Student: What surface does this nanobody cover on its target, an anti-sigma factor antagonist from Adhaeribacter?
The target sequence is: MELYHEIKAQAYVLILSGNLDGNNTGEIDNILKKAVKSKKKNVLVDCRNLKYISSAGLGVFLSNLPAFKEKAINLIFYGLRPGVRKVFSYLGLDAILTIKDNLEEEQYDVALT
The starting nanobody is: QVQLVESGGGLVQAGGSLRLSCAASGYTSSIFLMGWFRQAPGKEREGVAAMSWSGDLTLYADSVKGRFTISRDKGKNTVYLQMDSLKPEDTATYYCAAIFNSDDVEAARQWGQGTQVTVSS

Predicted starting complex, target first:
Amino acid sequence: MELYHEIKAQAYVLILSGNLDGNNTGEIDNILKKAVKSKKKNVLVDCRNLKYISSAGLGVFLSNLPAFKEKAINLIFYGLRPGVRKVFSYLGLDAILTIKDNLEEEQYDVALT
Amino acid sequence: QVQLVESGGGLVQAGGSLRLSCAASGYTSSIFLMGWFRQAPGKEREGVAAMSWSGDLTLYADSVKGRFTISRDKGKNTVYLQMDSLKPEDTATYYCAAIFNSDDVEAARQWGQGTQVTVSS
Repeated sequence: MELYHEIKAQAYVLILSGNLDGNNTGEIDNILKKAVKSKKKNVLVDCRNLKYISSAGLGVFLSNLPAFKEKAINLIFYGLRPGVRKVFSYLGLDAILTIKDNLEEEQYDVALT
Repeated sequence: QVQLVESGGGLVQAGGSLRLSCAASGYTSSIFLMGWFRQAPGKEREGVAAMSWSGDLTLYADSVKGRFTISRDKGKNTVYLQMDSLKPEDTATYYCAAIFNSDDVEAARQWGQGTQVTVSS
């Protein structure tokens, strides 16, 4: 599991690579807390290189959502691979979390290319 | 393991209201979220509303925001779904679900038996 971040004009971008499970939650929790303090109104989770996520792994994002909601910060997942998307669907979270196939680069000032 | 028992489904006219209940028993301390899914005939099961077991997070599908309210009785292991301004499109079998923090996806979710909600026009 590799974790990177980038700070853009209107977004804090979290980049996930590999497998996310209960063994990685501490590292993700720490960076989500930094993202809340960043004063950005959008936190974007780049999942294009995310191969696997467990409910324990996804749970770290959900446990931080109250702080995001309090500060009106949008949490957005994008680039989900089919296998990872199935986990979101299996847990019923695909209808209640913000998931996008692609980002509108102009909207978030994110240079993905 | 936990056991989930749903109640409160029924037949109601459009614009009406129903309140669903889900009682959880067993090893409830391991629950991370509780919530409601629904499945209409010929459609996939979809999430409707969820709340954290601590009570500080509530989540809703866009199709039900402003009409449905999820809540929990602090003195009981019971979650409620208040459904107001019901539409024929809300007709489905409603399932209570418990979601656990687990690295095993198959162990991460348990369902109740389902309760039918039918909204007539």

Tutor: A mostly helical patch and its neighboring loops, mixing hydrophobic and polar side chains. Every structure and binding outcome here comes from prediction, not measurement. Numbering runs sequentially along each chain, without an antibody scheme. Each variant is compared with the template, the best design so far.

Student: What's the likely effect of F32K and L33F in CDR1, L59M in CDR2 and D103A in CDR3, together?

Tutor: Likely a loss in binding. Neither the starting design nor this variant settles into a reliable pose, so contacts can't explain it.

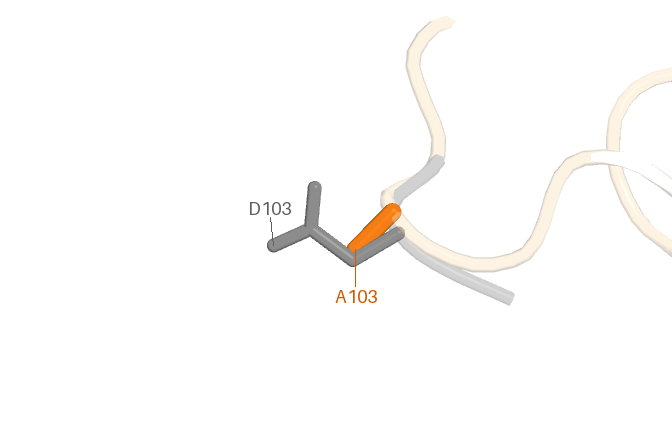
D103A, with the old binder laid onto the new pose and no target residue near enough to draw; close-ups show old side chains gray, new ones orange and target residues blue. Throughout, dashed lines are the polar contacts of just the one model drawn; the text counts only contacts that most of the models share.

Student: Does binding rise with D103G alone?

Tutor: No, it is predicted to fall. Glycine removes a charge and loosens CDR3, but placement stays uncertain, and so does the cause.

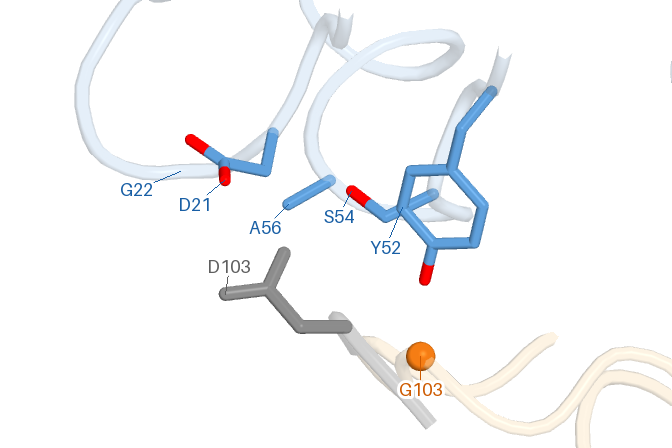
D103G with target Asp21, Gly22, Tyr52, Ser54 and Ala56.

Student: Does I99R, in CDR3, strengthen or weaken the complex?

Tutor: It weakens the modelled complex. A hydrophobic side chain becomes long and charged, again with no dependable pose to interpret.

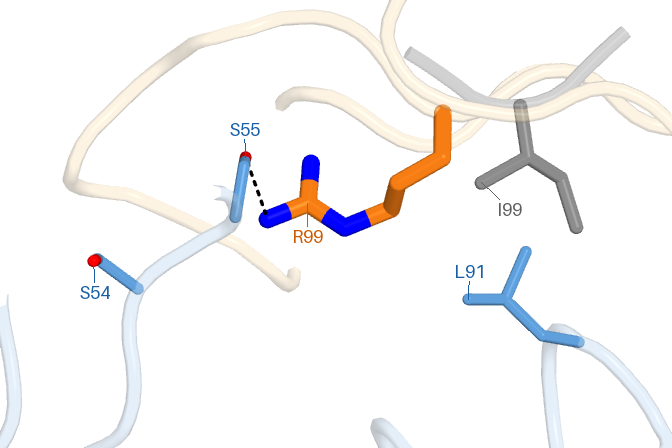
I99R with target Ser54, Ser55 and Leu91.

Student: What happens to affinity with L59G?

Tutor: Predicted affinity rises sharply, and this becomes the template. The nanobody now has a defined pose, with its Gly59 just grazing target Ala95 and Ile96. Glycine offers little contact itself, so removing bulk probably lets CDR2 settle against the helices.

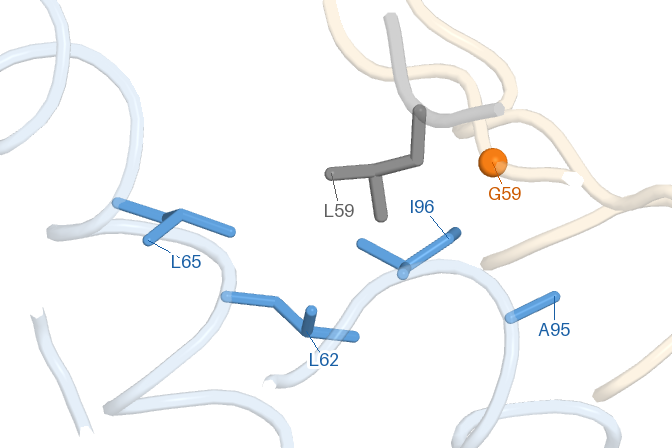
L59G with target Leu62, Leu65, Ala95 and Ile96.

Student: Is it a worse binder after I99L?

Tutor: Yes, it is expected to bind worse. Binder Ile99 rests on target Leu91. Leucine keeps that contact and adds target Ser55, but binder Leu33 loses target Leu93. The different branching may disturb nearby hydrophobic packing, so Ile99 stays.

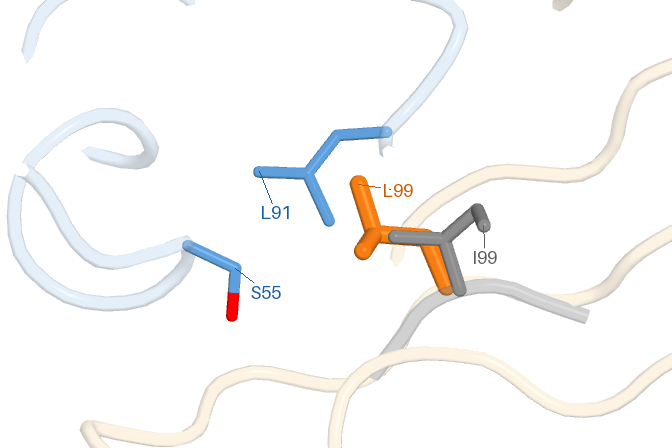
I99L with target Ser55 and Leu91.

Student: What would A50L, D56S and G59Y in CDR2, plus R109W in CDR3, do?

Tutor: Likely cause a large loss in binding, and the pose becomes unreliable. In the template, binder Ala50 sits against target Ile96, Asp56 brushes target Pro66, Gly59 grazes target Ala95 and Ile96, and Arg109 both packs against and hydrogen-bonds to target Tyr90. Three replacements add bulk, so crowding is plausible, but none can be singled out.

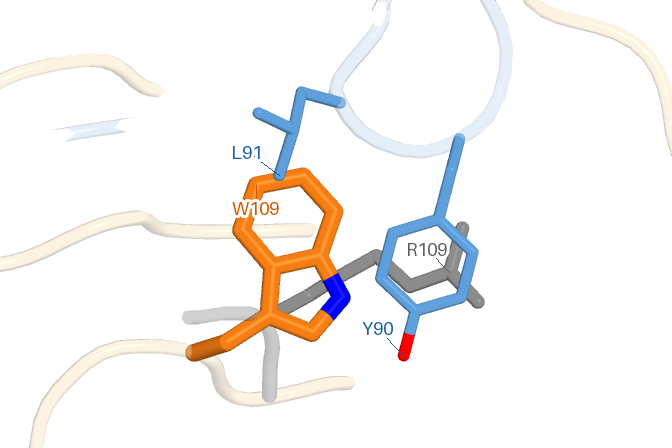
R109W with target Tyr90 and Leu91, the variant laid onto the earlier design's pose.

Student: Does binding rise after S102T, in CDR3?

Tutor: Yes, the prediction improves, and Thr102 joins the template. Both residues make backbone-to-backbone hydrogen bonds with target Ser55 and Ala56, though threonine drops a further bond to Ser55. Binder Asp103 gains packing against target Ser54, while binder Val105 loses target Val87 and Tyr90. Threonine's branched side chain may steady the loop, but the contacts alone don't show why it wins.

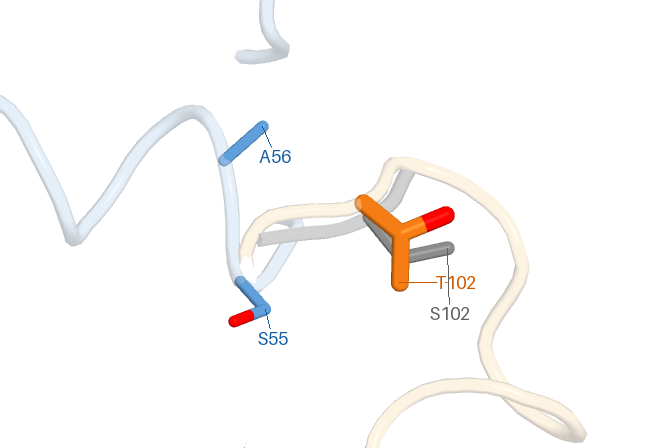
S102T with target Ser55 and Ala56.

Student: Does D56L strengthen or weaken the complex?

Tutor: Neither, by prediction. Binder Asp56 only skims target Pro66, whereas leucine lies against it. That extra hydrophobic contact seems to count for little, and the template is unchanged.

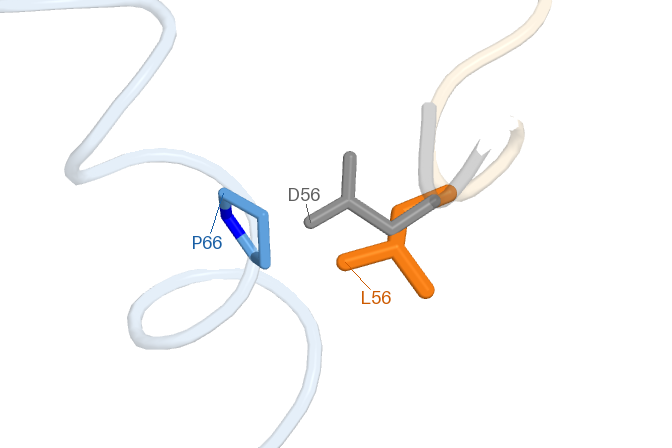
D56L with target Pro66.

Student: What happens to affinity with V105P, in CDR3?

Tutor: Computed affinity rises, and Pro105 is carried forward. Valine packs against target Tyr52, while proline merely grazes target Tyr90, and binder Asp103 loses a backbone hydrogen bond to Tyr52. These losses don't explain the gain. Proline restricts the backbone, so it may hold CDR3 in a suitable shape.

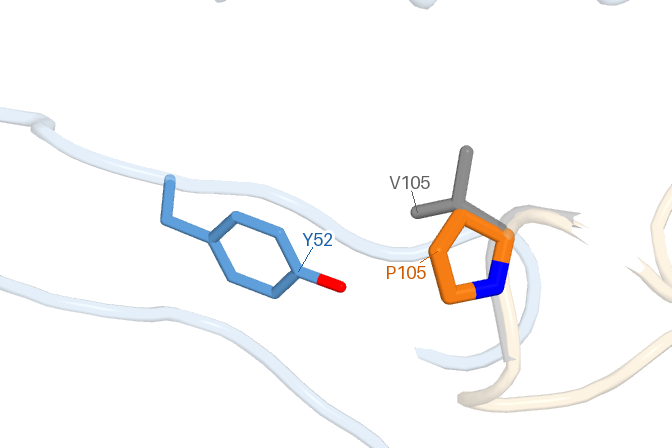
V105P with target Tyr52.

Student: Is it a worse binder after D56N?

Tutor: No, it is predicted to bind about the same, so the template stays. Asparagine brushes target Pro66 just as aspartate does, suggesting that the charge matters little here.

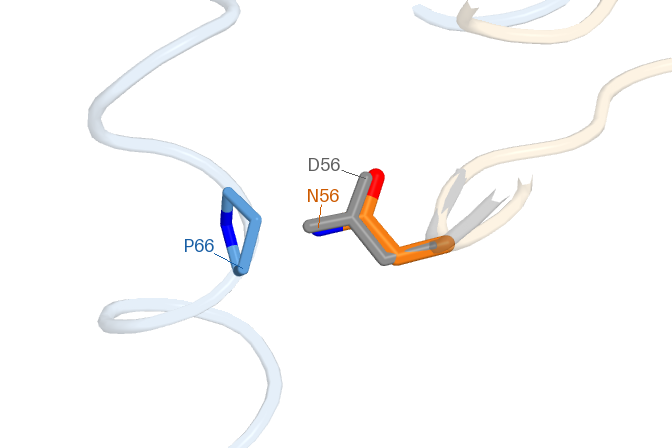
D56N with target Pro66.

Student: What's the likely effect of D103Y?

Tutor: Likely a large loss in binding, with no trustworthy pose left. Binder Asp103 packs against target Asp21 and Ser54 and hydrogen-bonds to Ser54 and the Gly22 backbone. Those bonds apparently outweigh the repulsion from Asp21. Tyrosine removes the like charge, but probably can't reproduce the bonds, and glycine, which also fared worse here, has no side chain to make them.

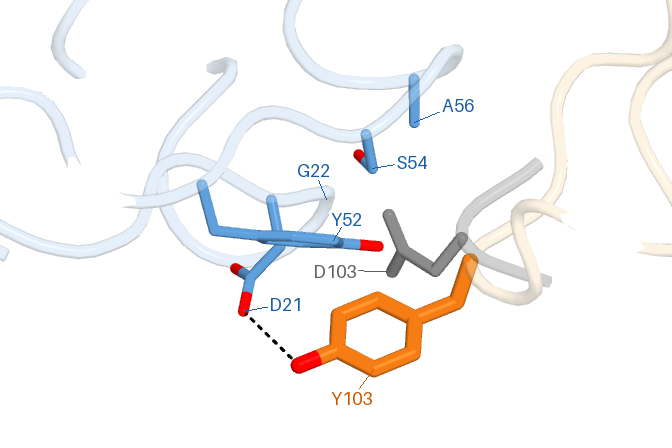
D103Y with target Asp21, Gly22, Tyr52, Ser54 and Ala56.

Student: Does binding rise after F32A?

Tutor: No, it stays flat in the prediction, and Phe32 is kept. Its ring lies on target Gly59 and Leu62, while alanine makes no steady contact. Binder Leu33 gains target Ile96, and Thr102 regains a backbone bond to target Ser55, but binder Asn101 and Asp103 lose packing on target Ala56 and Ser54, respectively. These shifts may cancel out.

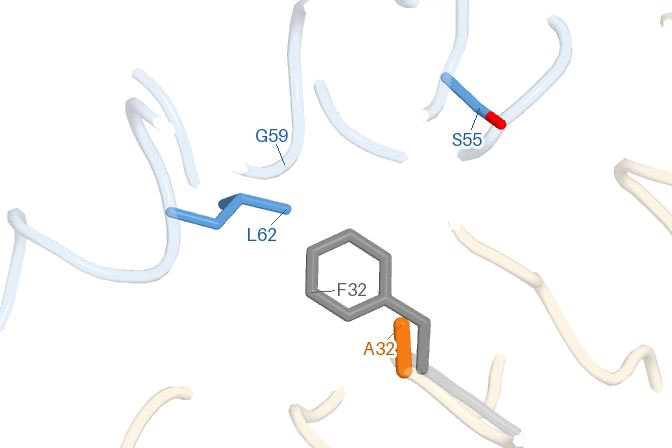
F32A with target Ser55, Gly59 and Leu62.

Student: And does F32S strengthen or weaken it?

Tutor: It is expected to do neither, leaving the template as it is. Serine only brushes target Leu62. Again binder Leu33 picks up target Ile96 and Asn101 loses target Ala56. With two small residues tolerated, the ring looks dispensable.

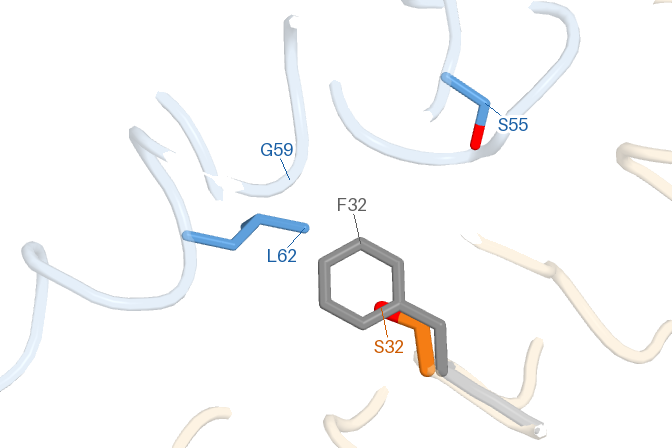
F32S with target Ser55, Gly59 and Leu62.

Student: What happens to affinity if G59L restores the original leucine?

Tutor: Predicted affinity falls, so glycine stays. Leucine packs against target Leu65 and Ile96, and binder Phe37, Thr58 and Ala61 gain contacts. But binder Ala50 loses target Ile96, Leu57 loses target Lys69, and framework Tyr60 loses its backbone hydrogen bond with target Ala95. The side chain seems to act as a wedge, gaining contact at its neighbors' expense.

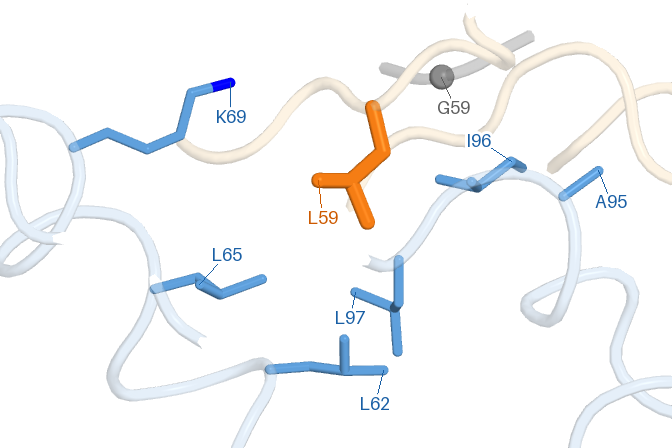
G59L with target Leu62, Leu65, Lys69, Ala95, Ile96 and Leu97.

Student: Is it a worse binder after L57N, in CDR2?

Tutor: Yes, the modelled binding is worse, and Leu57 remains. It nestles against target Leu62, Leu65, Pro66 and Lys69. Asparagine loses Lys69, keeps the others and hydrogen-bonds to the Leu62 backbone. That bond probably doesn't repay putting a polar amide on a largely hydrophobic patch.

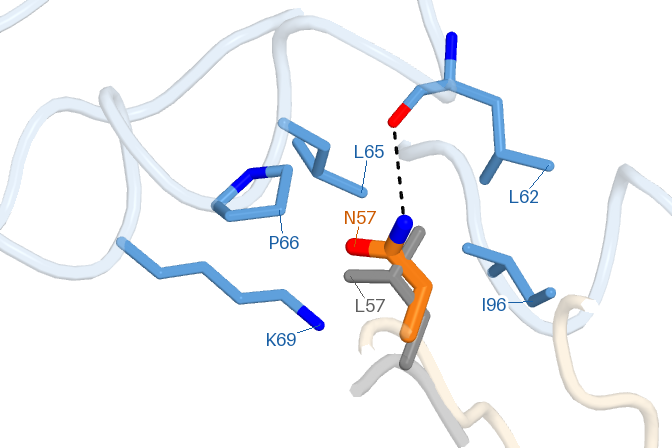
L57N with target Leu62, Leu65, Pro66, Lys69 and Ile96.

Student: What's the likely effect of D56N combined with N101L, A107G and R109I in CDR3?

Tutor: Likely a gain in binding, and all four are kept. Binder Asn56 still skims target Pro66, and position 107 makes no steady contact before or after. Binder residue 101 shifts from target Ala56 to target Gly59, whose lack of a side chain may leave room for leucine. Ile109 keeps arginine's packing on target Tyr90 without the hydrogen bond to its backbone.

Elsewhere, binder Leu33 gains target Ile96, Phe37 gains target Leu91, and Thr102 regains a bond to target Ser55. Binder Phe32, Leu57 and Ile99 lose target Gly59, Leu62 and Leu91, respectively. D56N alone made little difference, which points to the CDR3 replacements, but they can't be separated.

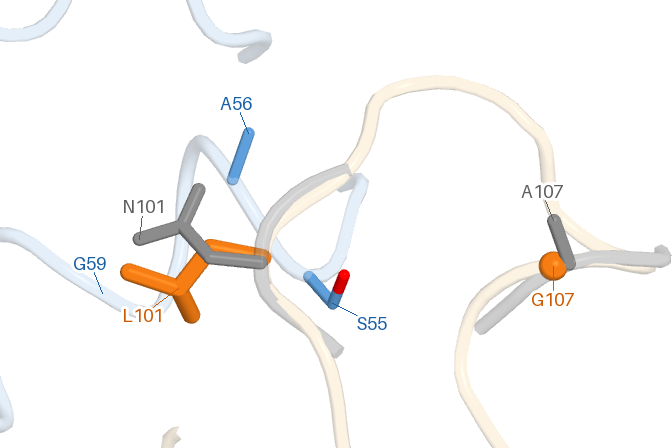
N101L and A107G with target Ser55, Ala56 and Gly59.

Student: Which design is best overall?

Tutor: That one, carrying D56N, L59G, N101L, S102T, V105P, A107G and R109I. Its interface is confidently modelled, and its predicted binding is far better than at the start.
Its sequence is: QVQLVESGGGLVQAGGSLRLSCAASGYTSSIFLMGWFRQAPGKEREGVAAMSWSGNLTGYADSVKGRFTISRDKGKNTVYLQMDSLKPEDTATYYCAAIFLTDDPEGAIQWGQGTQVTVSS

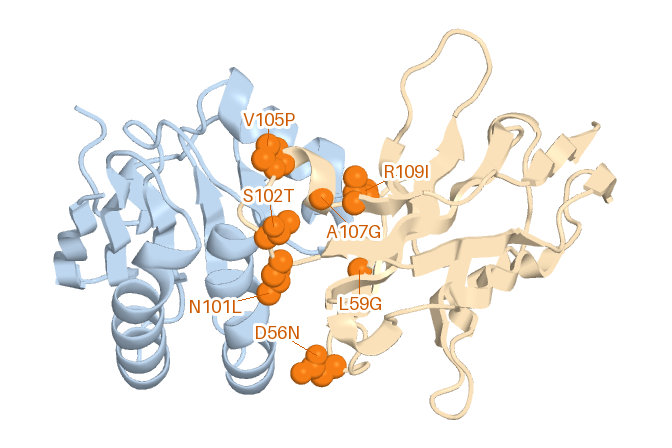
The final complex, with the target pale blue, the binder pale orange and side chains that differ from the start as orange spheres.

Student: So what does this target want from a binder?

Tutor: The predictions favor hydrophobic cover for its helices: binder Leu57 on target Leu65, Pro66 and Lys69, Leu33 and Ala50 on target Ile96, and Phe37 on target Leu91 and Gly92. Binder Leu101 and Ile109 extend that cover to target Gly59 and Tyr90, though neither is tested alone. Glycine at binder position 59 appears to make room for Tyr60's backbone bond with target Ala95.

On the polar side, they favor binder Phe100 and Thr102 bonding through their backbones to target Ser55, with Thr102 also reaching Ala56, and Asp103 bonding to target Gly22 and Ser54. Proline is preferred to valine at binder position 105, while 32 and 56 tolerate the alternatives tried alone. They disfavor bulk at binder position 59, a polar amide at 57, leucine or arginine at 99, and trading Asp103 for glycine or tyrosine.